Engineer: The target is bacterial dihydrofolate reductase: MIGLIVAYSKNHVIGIDGHMPWNIPEELERFKELTTGNVIIMGRLTHKDIGRILPNRTNIIISNTEKFEGENCYTVSSLEDALKIAGNRDTYIIGGEQLFKTAIEFVDKMYITLIEQEFKGDRYFPYFDETKFDMITEKEISGDICYKYLTYIRKQ

The starting nanobody, numbered sequentially along its chain, is: QVQLVESGGGMVQPGGSLRLSCAASGFTFSNIGMSWVRRAPGKGPEWVSTISNSGGIASYAESVEGRFTISRDNAKNTLYLQMNSLKPEDTALYYCAELPKYYQPESKIYWGQGTQVTVSS

Computed backbone of the complex, before any changes:
């Protein structure tokens, strides 16, 4: 299974200066639960924003300019090479903006946290053709910031 | 050791103004986005406002937009919240917090002890 994971606001903001504009600890825990033991693929800037190799999962960083080394860490020059290393393992594309634009065209699933308000930011998740997917609302959370967990499953 | 110390709270009448400060130490303040969060009596935390590390981009909860202004002075390692046109529902303990880094699931977010704002006749 090849998927992507993203949290974005009503206006599709995903970040501000390498930070999430919101603080929702349960959303970070969900990210950890989905990705632990699996493969994550990210662009160079996303890796730098995270600031480390995430433990207990395979980290694949797409970069033509920097090489990142460490246990369970690979640097490759293309998404195709990243997917080759991932093999048949469950794999999650985690950003950034340019990689999401490519990933939307081929992922089997999108694990989306929709933050139900607008934020200003400098990174965005692309708008996409939702008719190509079946959407399931997995959970709705009311609180200081309201959000939903949505799963988009590509139609065959 | 990260420390965040809020000040500037107090009692005001409806329609009044207050300016809160958050003094930061123990980290490179200019590299970290910041937020204000409040906790009203008997309620959980409520997000108020967020500001980028440079101070160039800010967002506000709908309930405070147009009345509150977040700002920062990176040379003084200080975050501010200017609160105008205060309402009784703004009564809360206000605290500042760091924004989480993008997808660090083991991130701990540091909070100050807060500063009390009370708006009553």
């Amino acid at each position: 299974m090849i998927g992507l994971i993203v949290a974005y606001s009503k206006n599709h903001v995903i970040g501000i200066d390498g930070h999430m504009p919101w603080n929702i600890p349960e959303e970070l825990e969900r990210f950890k639960e989905l990705t632990t033991g699996n493969v994550i693929i990210m662009g160079r800037l996303t890796h730098k924003d995270i600031g480390r190799i995430l433990p207990n999962r395979t980290n694949i960083i797409i970069s033509n300019t920097e090489k990142f080394e460490g246990e369970n860490c690979y640097t490759v020059s293309s998404l195709e090479d990243a997917l080759k290393i991932a093999g048949n393992r469950d794999t999650y594309i985690i950003g950034g903006e340019q990689l999401f634009k490519t990933a939307i065209e081929f992922v089997d699933k999108m694990y989306i946290t929709l933050i139900e308000q607008e934020f200003k930011g400098d990174r965005y998740f692309p708008y996409f053709d939702e008719t190509k997917f079946d959407m399931i609302t997995e959970k709705e959370i009311s609180g200081d910031i309201c959000y939903k967990y949505l799963t988009y499953i590509r139609k065959q | 050791q990260v420390q965040l110390v809020e000040s500037g709270g107090g009692m005001v009448q409806p329609g009044g103004s207050l300016r809160l400060s958050c003094a930061a130490s123990g980290f490179t303040f200019s590299n970290i986005g910041m937020s204000w969060v409040r906790r009203a009596p008997g309620k959980g935390p409520e997000w108020v406002s967020t500001i980028s590390n440079s101070g160039g981009i800010a967002s506000y909860a709908e309930s405070v937009e147009g009345r509150f202004t977040i700002s920062r002075d990176n040379a003084k390692n200080t975050l501010y919240l200017q609160m105008n046109s205060l309402k009784p529902e703004d009564t809360a303990l206000y605290y500042c917090a760091e924004l989480p880094k993008y997808y660090q699931p083991e991130s701990k977010i540091y909070w100050g002890q807060g500063t009390q704002v009370t708006v009553s006749s």

Analyst: All structures and binding effects here are computed predictions, not laboratory measurements.

Engineer: What does P100W do in CDR3?

Analyst: It scores far below the starting design. Pro100 makes a backbone hydrogen bond with the target's Met20 and rests against Trp22 and Asn23. The mutant has no reliable placement, so the cause is uncertain, but tryptophan may be too bulky, or the loop may need proline's rigidity.

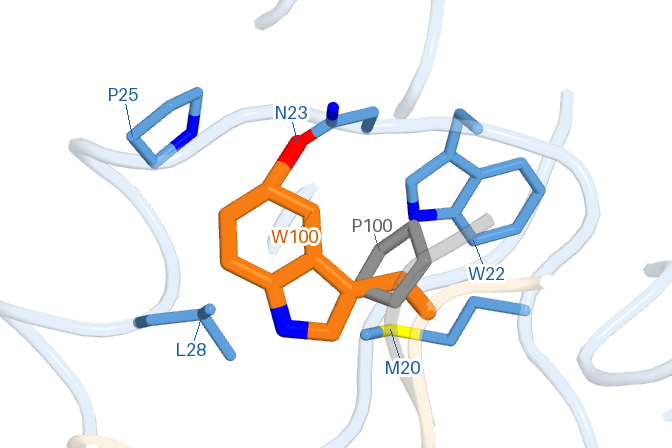
P100W near target Met20, Trp22 and Asn23, with the old side chain gray, the new one orange and target residues blue. The close-ups each come from a single predicted structure, whose polar contacts are dashed; the text follows the consensus of the predictions, so the two can differ.

Engineer: What about G33A in CDR1?

Analyst: That is a better predicted binder and becomes the template for further changes. Gly33 only grazes the target's His19, whereas alanine packs against it and adds a backbone hydrogen bond. The methyl group probably fills a small gap and steadies the loop.

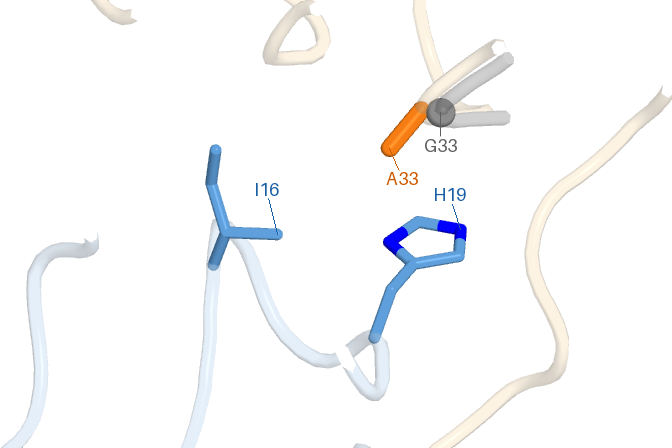
G33A beside target Ile16 and His19.

Engineer: How does N31D/P105T compare with that template?

Analyst: It scores above it, and both changes are kept. Binder position 31 hardly reaches the target's His19 either way. In CDR3, Pro105 lies against target Lys32, while threonine meets the hydrophobic helix residues Leu28 and Phe31. The binder's Glu106 also trades its salt bridge to target Arg52 for simple packing. Neither change is tested alone, so the credit cannot be divided.

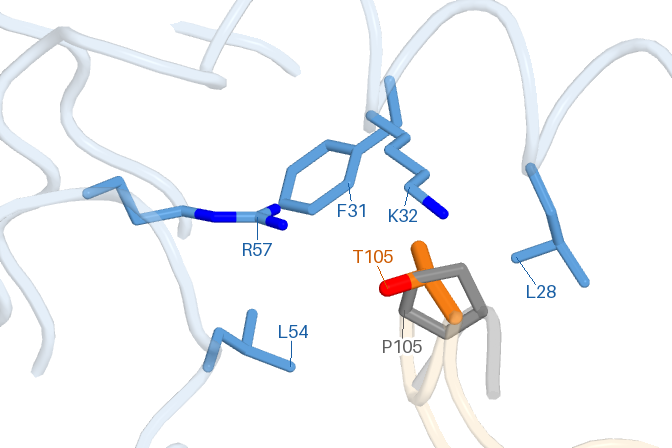
P105T among target Leu28, Phe31 and Lys32.

Engineer: And T50F/Y102I?

Analyst: This is a much poorer predicted binder, with no dependable pose. In the template, Thr50 in CDR2 hydrogen bonds to the backbone of target Pro21. Tyr102 in CDR3 bonds to the backbone at target Gly18 and Ile94 and leans on Thr46. Both changes remove a hydroxyl and alter shape, so either could be responsible.

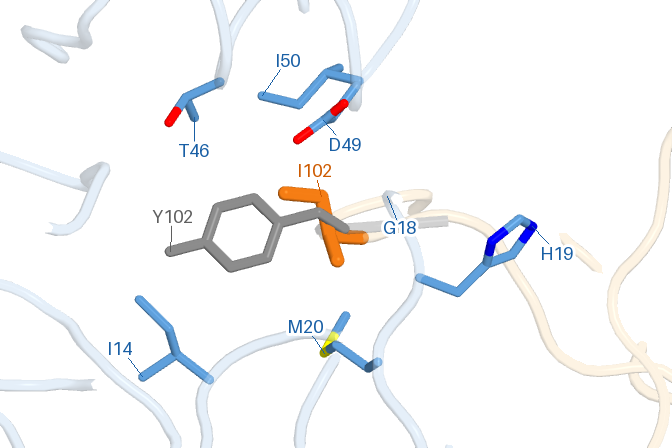
Y102I near target Gly18, Met20 and Thr46.

Engineer: Where does A33V/P100N land?

Analyst: It scores far below the template and cannot be placed with confidence. Valine may crowd the spot where Ala33 meets target His19, and asparagine gives up the proline ring beside target Trp22 and Asn23. Their effects cannot be separated.

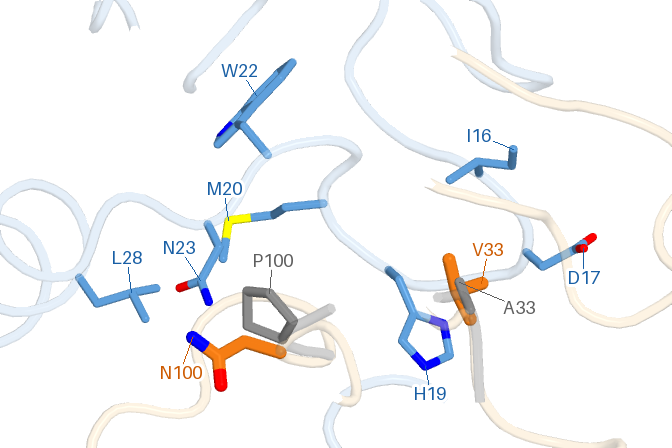
A33V/P100N with target His19, Met20, Trp22 and Asn23.

Engineer: What happens with D31Y/T105W?

Analyst: The mutant is a far poorer predicted binder, and its position on the target is unresolved. Asp31 is marginal to the interface, whereas Thr105 sits against target Leu28 and Phe31. Tryptophan might not fit against that helix, though the tyrosine could also contribute.

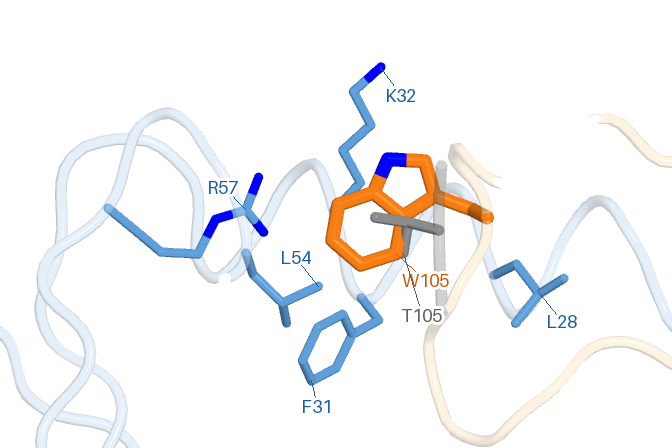
T105W beside target Leu28, Phe31 and Lys32.

Engineer: How about I57F/P100L?

Analyst: It scores far below the template, without a trustworthy pose. Ile57 in CDR2 nestles against target Ile16, Lys120 and Gly121, where an aromatic ring may fit badly. Tryptophan, asparagine and leucine at binder position 100 all accompany large drops, which suggests that the proline matters, although only P100W isolates it.

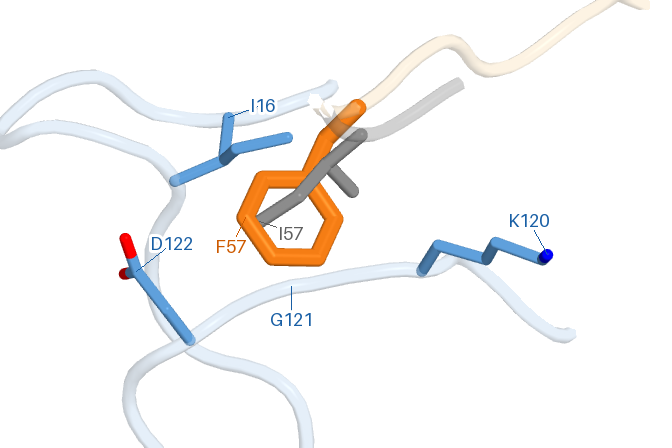
I57F near target Ile16, Lys120 and Gly121.

Engineer: What does I57M/S59D give?

Analyst: A much poorer predicted binder, with no settled placement. Ser59 touches target Phe119 and hydrogen bonds to the backbone of Lys120. Aspartate would bring a charge there and lacks serine's donor hydroxyl, while methionine is more flexible than the branched Ile57. Either might loosen CDR2's hold on this target loop.

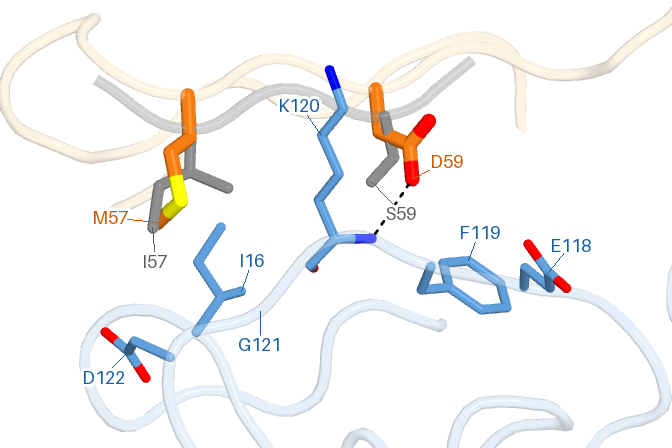
I57M/S59D alongside target Ile16, Phe119, Lys120 and Gly121.

Engineer: And N53G/T105E?

Analyst: That scores below the template. Gly53 in CDR2 keeps the backbone hydrogen bond to target Asp17 but loses asparagine's packing against it. Glu105 leaves target Leu28, stays on Phe31, touches Lys32 and forms a salt bridge with Arg57. The new charge pair apparently does not make up for what the two changes cost.

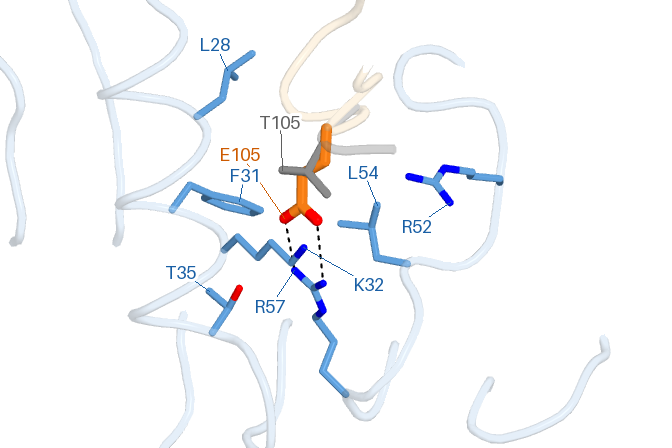
T105E among target Leu28, Phe31, Lys32 and Arg57.

Engineer: How does E106Y fare?

Analyst: It scores far below the template. Glu106 in CDR3 now forms a salt bridge with target Lys32 and lies against Arg52 and Pro55. The tyrosine mutant yields no credible pose, plausibly because this basic patch favors a negative charge over a large neutral ring.

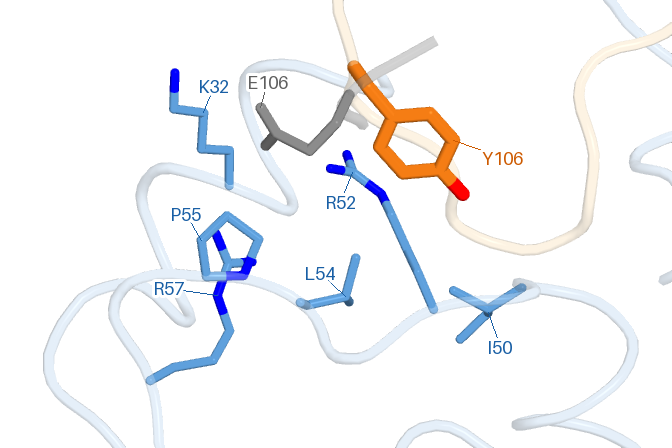
E106Y near target Lys32, Arg52 and Pro55.

Engineer: What is the effect of K101H?

Analyst: It makes a far poorer predicted binder. Lys101 in CDR3 rests against target His19, and with histidine the complex is too uncertain to read. That contact alone does not explain so large a drop.

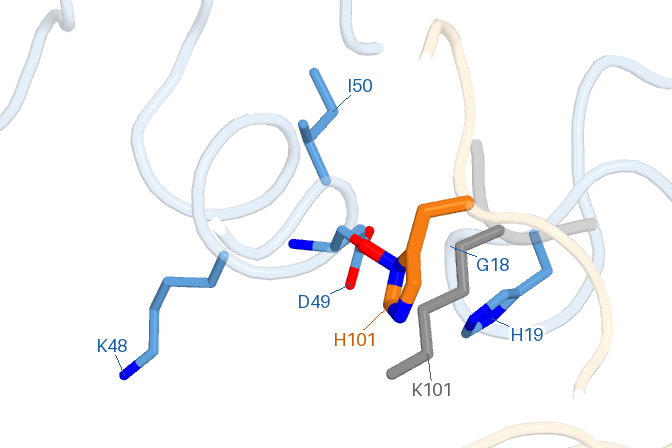
K101H beside target Gly18, His19 and Asp49.

Engineer: What about Q104D?

Analyst: This mutant scores above the template and replaces it. Gln104 in CDR3 hydrogen bonds to the backbone of target Ile50 and touches Arg52. Aspartate gives up the hydrogen bond but stays against Arg52 and forms a salt bridge with it. A short acidic side chain seems well matched to that positive charge.

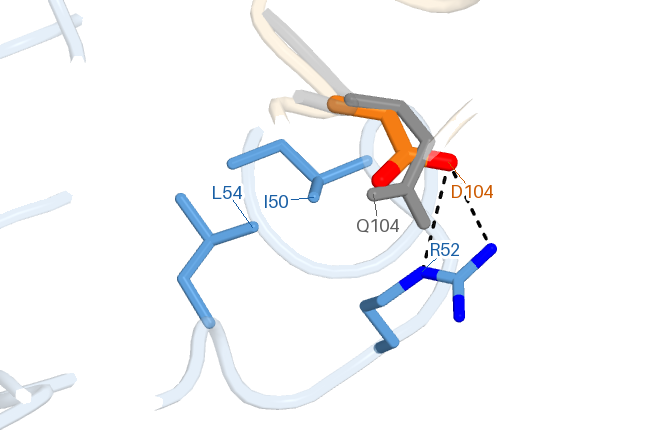
Q104D with target Ile50, Arg52 and Leu54.

Engineer: How does A33H/S52Y compare?

Analyst: It scores far below the new template. His33 still touches target His19 and gains a hydrogen bond to Asp17, but alanine's backbone bond to His19 is gone. Tyr52 in CDR2 meets target Ile16, as serine does. Meanwhile, the binder's Asn53 loses its hold on target Asp17, and framework Trp47 loses its backbone bond to target Asp144. The larger side chains may be pushing their neighbors out of place.

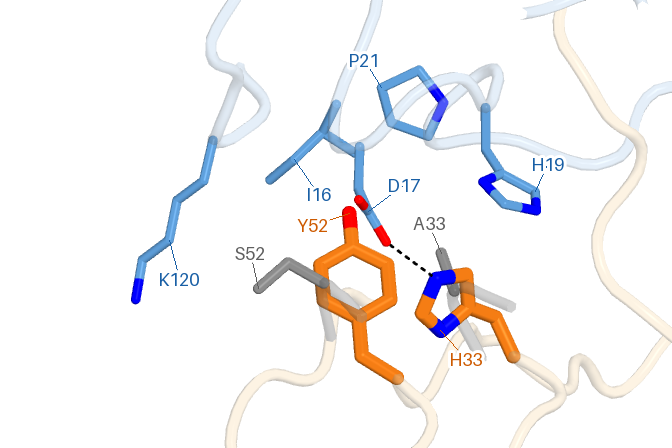
A33H/S52Y near target Ile16, Asp17 and His19.

Engineer: And Y103V?

Analyst: A much poorer predicted binder, for which no reliable pose emerges. Tyr103 in CDR3 fits among target Met20, Glu27 and Phe31, hydrogen bonding to Glu27 and the backbone of Ala7. Valine is probably too short to fill that pocket, and it has no hydroxyl.

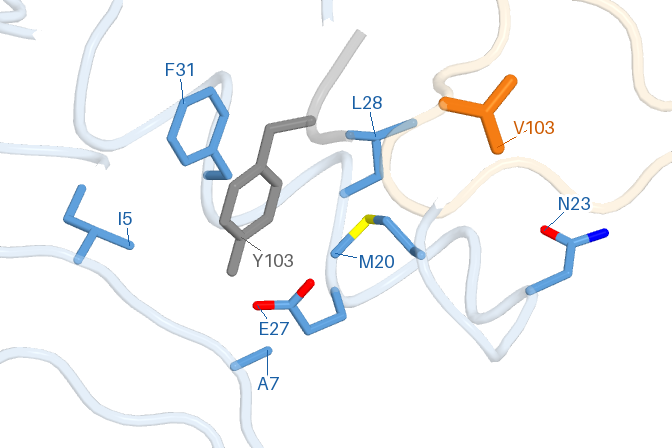
Y103V laid onto the template's pose, among target Ala7, Met20, Glu27 and Phe31.

Engineer: What does Y102F do?

Analyst: It scores below the template. Phenylalanine preserves the backbone bond with target Gly18 and the packing against Thr46, but loses the hydrogen bond to the backbone of Ile94. Since only the hydroxyl is removed, that bond appears to contribute.

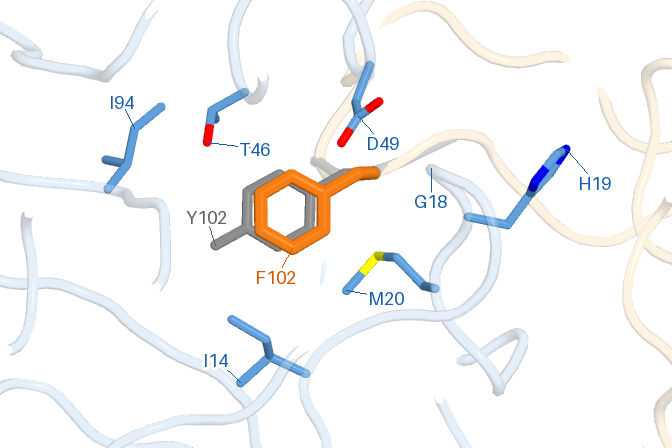
Y102F beside target Gly18, Thr46 and Ile94.

Engineer: Where does I109V come out?

Analyst: It scores about level with the template, so Ile109 stays. This CDR3 residue only brushes target Asn23. Valine packs against it, and the binder's Asp104 picks up contact with target Ile50, but neither brings a clear predicted benefit.

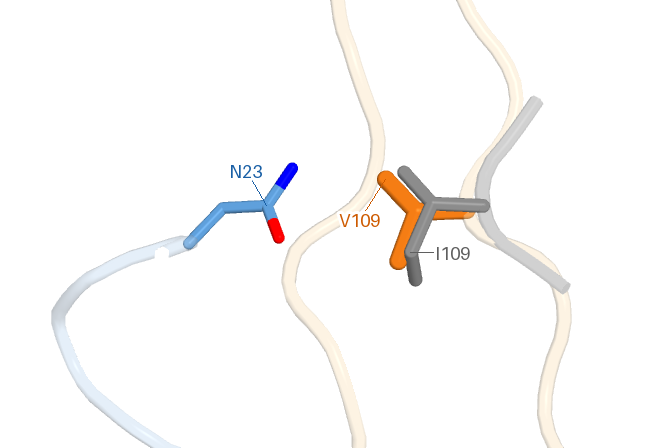
I109V next to target Asn23.

Engineer: Which design ranks highest overall?

Analyst: The one carrying N31D/G33A/Q104D/P105T. It scores far above the start, and its interface is predicted with confidence. Its sequence is: QVQLVESGGGMVQPGGSLRLSCAASGFTFSDIAMSWVRRAPGKGPEWVSTISNSGGIASYAESVEGRFTISRDNAKNTLYLQMNSLKPEDTALYYCAELPKYYDTESKIYWGQGTQVTVSS

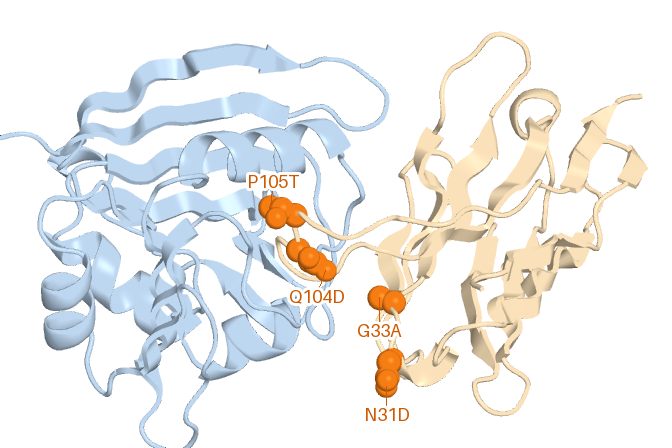
The whole final complex, with the target pale blue, the binder pale orange and side chains that differ from the start as orange spheres.

Engineer: What does this target want from a binder?

Analyst: The predictions favor a CDR3 with proline at 100, lysine at 101 and tyrosines at 102 and 103, whose rings pack while their hydroxyls reach the target's backbone. They also favor acidic residues at 104 and 106, facing target Arg52 and Lys32. Between these, Thr105 in the final complex touches target Phe31 and Lys32 and hydrogen bonds to Arg57, though its benefit is seen only together with N31D.

Outside CDR3, alanine at 33 suits target His19. The modestly sized CDR2 residues Thr50, Ser52, Asn53, Ile57 and Ser59 cover the target loops around Ile16 and Lys120, with framework Trp47 against target Phe119 and Ile145.

The predictions argue against replacing Pro100 or Lys101, trimming either tyrosine, or exchanging Glu106 for a neutral aromatic. Larger side chains at 33, at 105 and in CDR2 also look unfavorable, although that evidence comes only from paired changes.